User: The target is a CENP-V/GFA domain-containing protein from Caulobacterales.

Target sequence: MATHQGGCQCGQVRYTVEVELDNLITCNCSRCGKLGSILAFAPASAFTLQQGGEALTEYRFNTHKISHLFCQTCGIESFGRGVGPGGAEMAAINVRCLDDVDVFALKPHQFDGKSR

Starting nanobody, numbered sequentially: QVQLQESGGGLVQAGGSLRLSCTASGRILRNYMLGWFRQAPGKDREFVAAIIWSSGLSDNAGSVKGRFTISRDNAKNTVYLQMNSLKPEDTAVYYCAAWNMREAYFGNYEEYWGQGTQVTVSS

Here is the predicted structure of the unmutated complex.
Amino acid sequence: MATHQGGCQCGQVRYTVEVELDNLITCNCSRCGKLGSILAFAPASAFTLQQGGEALTEYRFNTHKISHLFCQTCGIESFGRGVGPGGAEMAAINVRCLDDVDVFALKPHQFDGKSR
Amino acid sequence: QVQLQESGGGLVQAGGSLRLSCTASGRILRNYMLGWFRQAPGKDREFVAAIIWSSGLSDNAGSVKGRFTISRDNAKNTVYLQMNSLKPEDTAVYYCAAWNMREAYFGNYEEYWGQGTQVTVSS
Repeated sequence: MATHQGGCQCGQVRYTVEVELDNLITCNCSRCGKLGSILAFAPASAFTLQQGGEALTEYRFNTHKISHLFCQTCGIESFGRGVGPGGAEMAAINVRCLDDVDVFALKPHQFDGKSR
Repeated sequence: QVQLQESGGGLVQAGGSLRLSCTASGRILRNYMLGWFRQAPGKDREFVAAIIWSSGLSDNAGSVKGRFTISRDNAKNTVYLQMNSLKPEDTAVYYCAAWNMREAYFGNYEEYWGQGTQVTVSS
């Protein structure tokens, strides 16, 4: 398990996260399919937004449980937030946006979000 | 289908310790979170701690931070809650739960709950 740094393209959004990169997904839902994001999940306490909270625009769809956050300047959604039972918070990390990740080496599993 | 069985509850004096166990039967929870929740009489059920089954990354509610530790043993399909420095305010029925964090993120998921185990902390 390793700590990674990541963020948007223009550099305004920056964060660190402790996350494993061996359990990745791609999703075919209407938003994820268009973004091409590759997701890893971490509890909220493993994620620290270092800067750029003011540069984020929030988009919520489908039950208001998913918080899609993208940089208002460059448009990159480098992470999202979700909530499970009893207020258990999590972060969804777009691993394409991590600094030290070789995107071509990633082996994501396909998740069928569209039929949900 | 996942079935969860809690054990380890009981009566303990303030300042004492107790370890709860939650054993899963049925399908393996590779991409799941497992967590502990509690409900005191007359109050809403509240989050205590959760752990990602595959990675072991965990989170605790602020009210128990530093006193409670969640852990898991993949080989035994079991999640533990080590409760130290117990206070009368920790008295509650403790529930184990499991959910698929990926499906929860996308807004449509199943929650699996155990029957609960009583923890009573006397002053």

All structures and outcomes here are computed predictions, not measurements.

Does S54W+S55T in the nanobody improve binding?

Reply: No, it's predicted to be roughly neutral. W54 only grazes target E20 and D22, while T55 keeps target E20 and adds M1. The starting design remains the current lead.

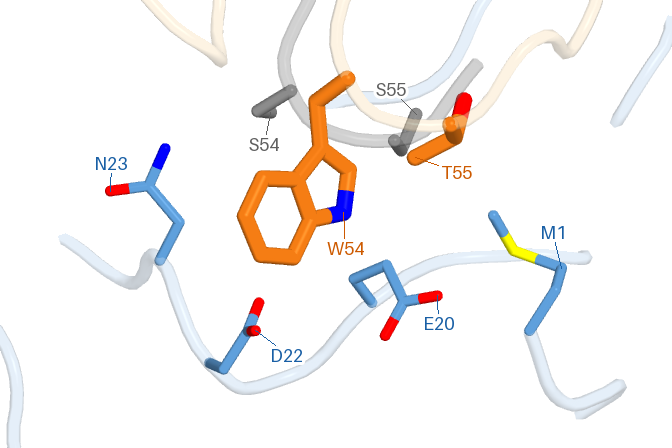
S54W+S55T near target M1, E20 and D22, with old side chains gray, new ones orange and target residues blue. In every panel, a dashed line is a polar contact in that particular model; the discussion ignores those that don't recur across predictions.

User: Tighter or looser binding after D59S+F106Y?

Reply: Neither, really, in the prediction. Binder position 59 trades a hydrogen bond to target S45 for contact with P43. Y106 keeps target C27 and C32 but loses I25, L39, I66 and F111.

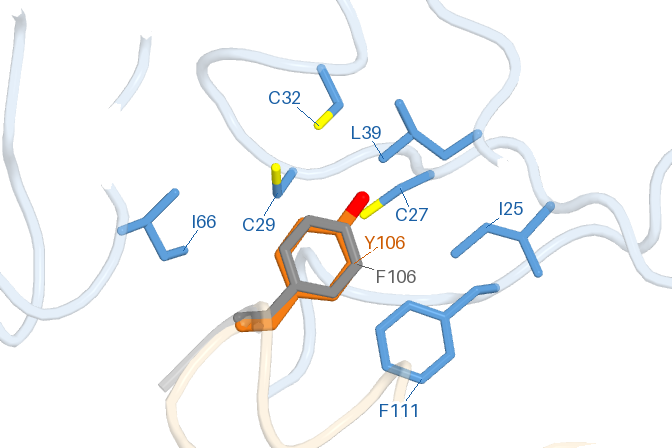
F106Y beside target I25, C27, C32 and F111.

User: Is S54V+F106L likely to harm binding?

Reply: No, it's predicted to be about neutral. V54 brushes target N23, and L106 exchanges the phenylalanine's broad packing for target C29. Binder Y105 gains target L39 and H68, which may compensate.

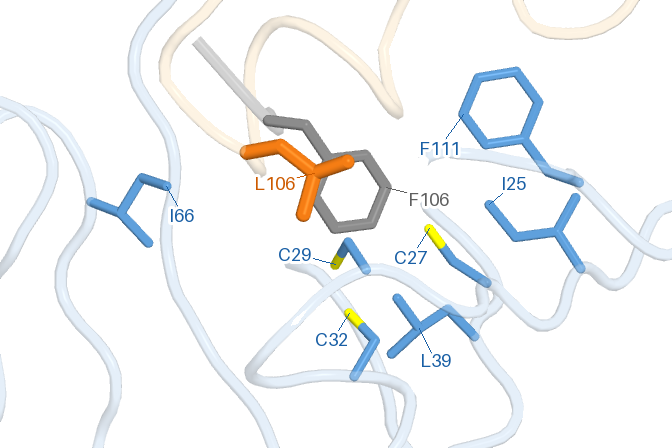
F106L beside target C27, C29 and C32.

User: Does R102H+Y109E improve binding?

Reply: Yes, predicted binding improves, and this mutant becomes the current lead. H102 gives up arginine's hydrogen bonds to target N23, keeps I25 and F41, and adds F111. Binder position 109 leaves target P85 and skims K65. A ring may suit the hydrophobic patch around H102, but either substitution could be responsible.

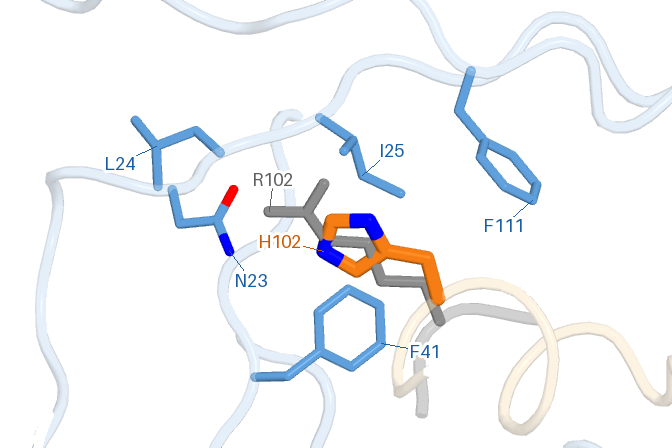
R102H among target N23, I25, F41 and F111.

User: Tighter or looser after D59E+Y105H?

Reply: Far looser, by prediction. In the current lead, D59 hydrogen-bonds to target S45, and Y105 lies against target F41, I66, G82, M90 and A92. The mutant cannot be placed reliably, so its contacts are unknown.

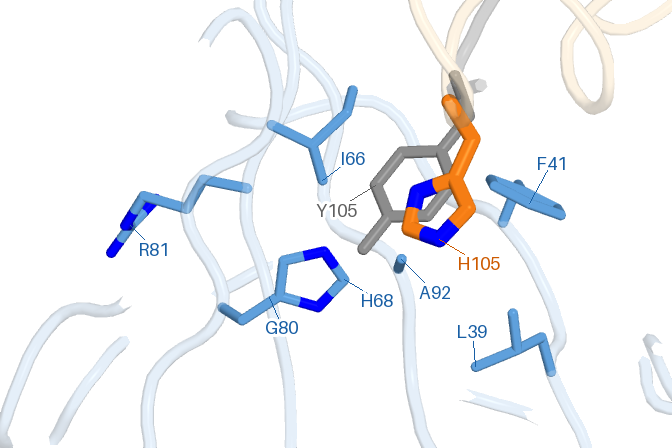
Y105H with target F41, I66 and A92.

User: Is D59H+H102T likely to be harmful?

Reply: Yes, binding is expected to weaken. H59 still touches target P43 and S45 but loses the hydrogen bond, while T102 retains target I25, F41 and F111. The missing bond or threonine's smaller surface could account for it.

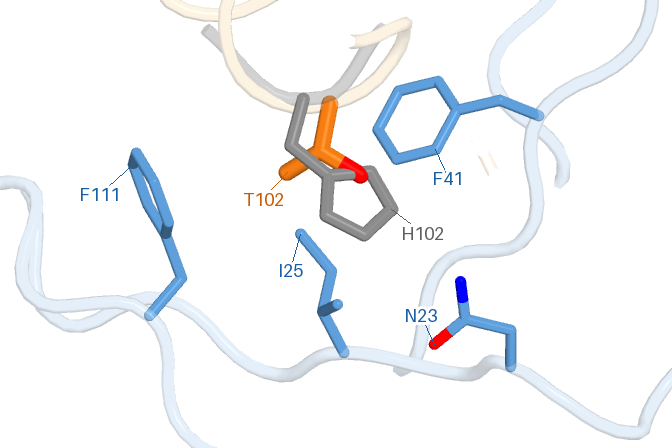
H102T against target I25, F41 and F111.

User: Does H102F+Y105T improve binding?

Reply: No, it makes predicted binding much worse, and no dependable pose emerges. Removing the tyrosine ring from target F41 and I66 is a plausible cause, though H102F cannot be judged separately.

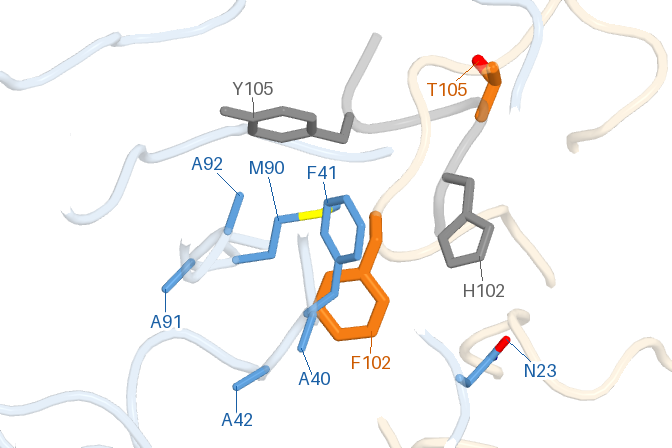
H102F+Y105T laid onto the current lead's pose, near target N23, F41, M90 and A92.

User: Tighter or looser after I52T+F106Y?

Reply: Tighter, as modelled, and both substitutions join the current lead. T52 still rests on target P43. Y106 keeps target C27, C32, I66 and F111 but loses I25, and binder M101 regains target F41. These small shifts don't clearly explain the gain, and F106Y is neutral in its earlier pairing with D59S.

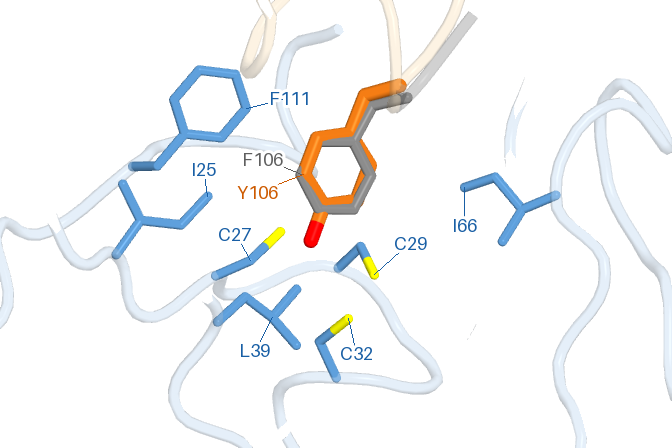
F106Y among target C27, C32, I66 and F111.

User: Is D59E+Y105H likely to be harmful on this background?

Reply: Yes, the predicted loss is large. E59 gains a hydrogen bond to the backbone of target A44, but H105 holds only target F41 and I66, losing G82, M90 and A92. Histidine seems too short to span that site.

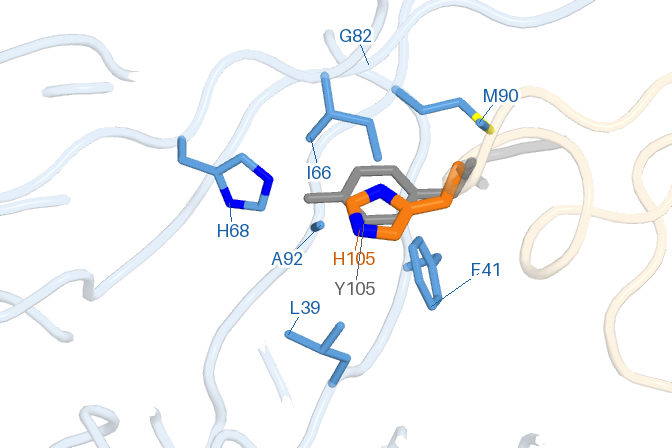
Y105H with target F41, I66, G82, M90 and A92.

User: Does T52I+Y105H improve binding?

Reply: No, computed binding is far worse. The restored I52 touches target P43 just as threonine does, while H105 again loses target G82, M90 and A92. A similar drop with a different partner substitution points toward Y105H.

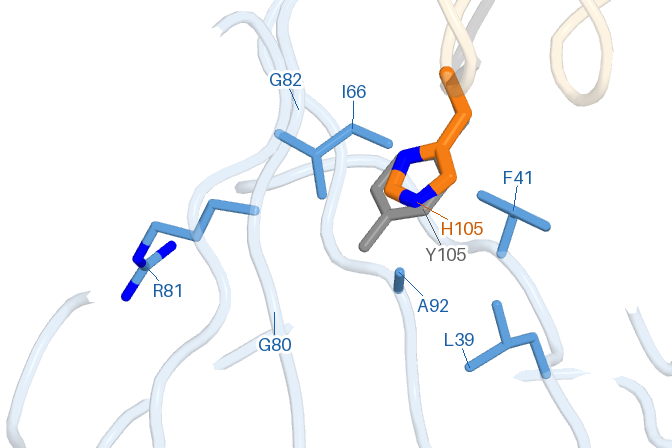
Y105H near target F41, I66, G82 and A92.

User: Tighter or looser after L57S+G107S?

Reply: Much looser, the prediction says. S57 keeps target P43 but trades E18 for M1. S107 grazes target T63 and K65, where glycine has no lasting contact. Losing leucine's bulk or glycine's backbone freedom might matter, but the contacts don't settle it.

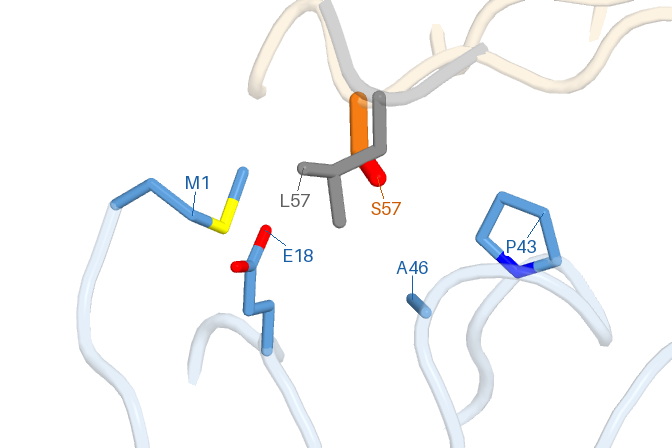
L57S beside target M1, E18 and P43.

User: Is M101I+Y105T likely to be harmful?

Reply: Yes, it's predicted to be very harmful, leaving no trustworthy bound arrangement. In the current lead, M101 and Y105 both lean on target F41. Shorter, beta-branched side chains may fail to cover it.

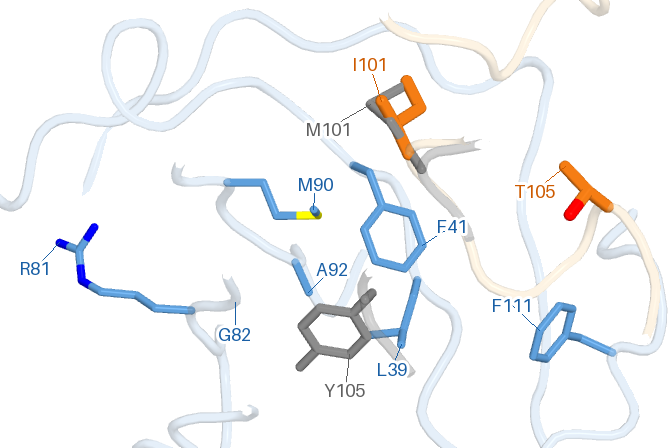
M101I+Y105T superimposed on the current lead's pose, near target F41, M90 and A92.

User: Does S54R+Y105W improve binding?

Reply: No, it makes modelled binding worse. R54 replaces a hydrogen bond to target E20 with a salt bridge to D22. W105 keeps tyrosine's contacts and adds target G80 and R81, but binder Y106 loses target I66. The larger ring may crowd its neighbor, though S54R could also be the cause.

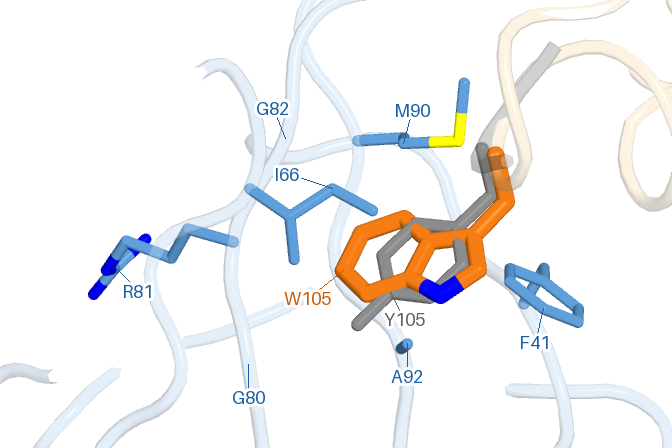
Y105W among target F41, I66, G80 and R81.

User: Tighter or looser after H102W+E111A?

Reply: Tighter, by prediction, making this mutant the current lead. W102 keeps target I25, F41 and F111 and extends to N23 and H109. A111 stays on target P85, and binder E109 gains a salt bridge to target K65. The broad indole probably covers its hydrophobic patch better, although removing a charge beside P85 may contribute.

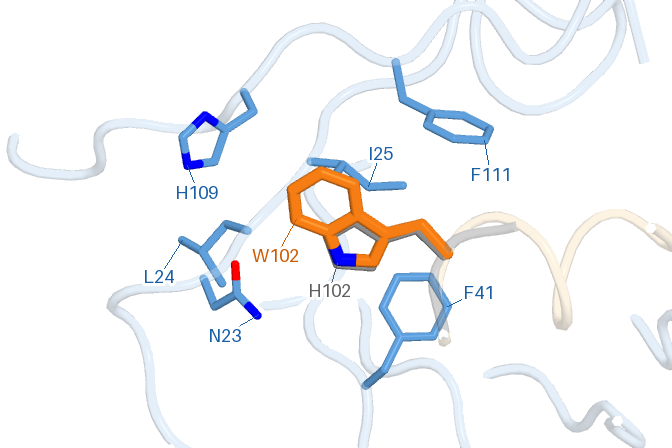
H102W against target N23, I25, F41, H109 and F111.

User: Is T52I+Y105H likely to be harmful with W102 in place?

Reply: Yes, weaker binding is predicted. I52 keeps target P43, and H105 once more gives up target G82, M90 and A92. Binder M33 and M101 pick up target M90, apparently without making up the difference.

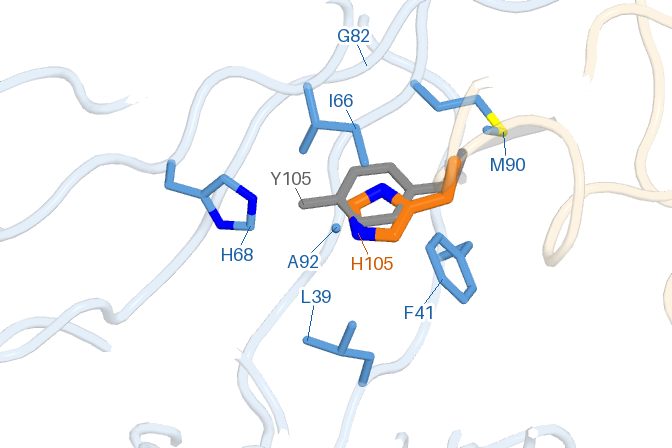
Y105H beside target F41, I66, G82 and M90.

User: Does S55V+A111Y improve binding?

Reply: No, it's expected to be roughly neutral. V55 adds target M1 to E20, Y111 adds target G84 to P85, and binder W113 also reaches P85. The extra contact brings no clear benefit, so the current lead stays.

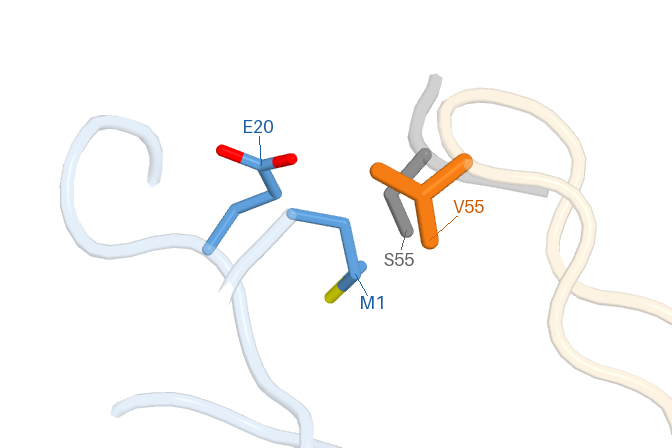
S55V next to target M1 and E20.

User: Which design comes out best overall?

Reply: The one carrying I52T+R102W+F106Y+Y109E+E111A. Its predicted binding is far better than the starting design's, with moderate confidence in the modelled interface.

Its sequence: QVQLQESGGGLVQAGGSLRLSCTASGRILRNYMLGWFRQAPGKDREFVAAITWSSGLSDNAGSVKGRFTISRDNAKNTVYLQMNSLKPEDTAVYYCAAWNMWEAYYGNEEAYWGQGTQVTVSS

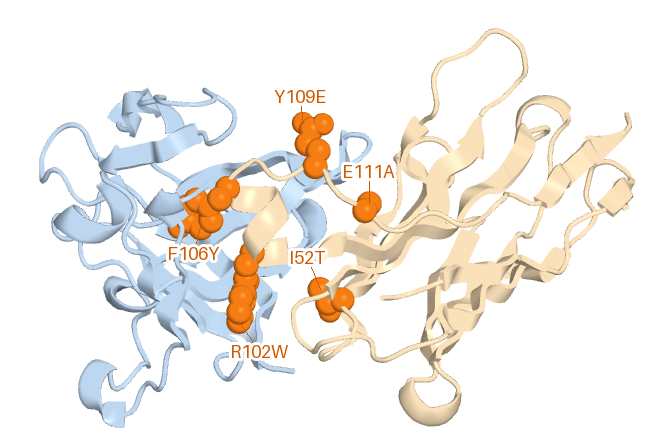
The whole final complex, with the target pale blue, the binder pale orange and side chains that differ from the start as orange spheres.

User: What does this target want from a binder?

Reply: The predictions favor aromatic CDR3 side chains over its hydrophobic surface. Binder W102 covers target I25, F41 and F111, and binder Y105 spans target F41, I66, G82, M90 and A92. Binder Y106 meets target C27 and C32, though that position appears more tolerant.

Around this core, they favor acidic binder residues E103 and E109 opposite target R116 and K65, binder T52 and L57 on target P43, and binder F37, W99 and A111 on target P85. Since substitutions come in pairs, these individual preferences are inferences.

Above all, the predictions argue against replacing binder Y105, as every mutant with histidine, threonine or tryptophan there fares worse. They also disfavor L57S+G107S and D59H+H102T, and show no clear reward for extra bulk at binder positions 54 and 55.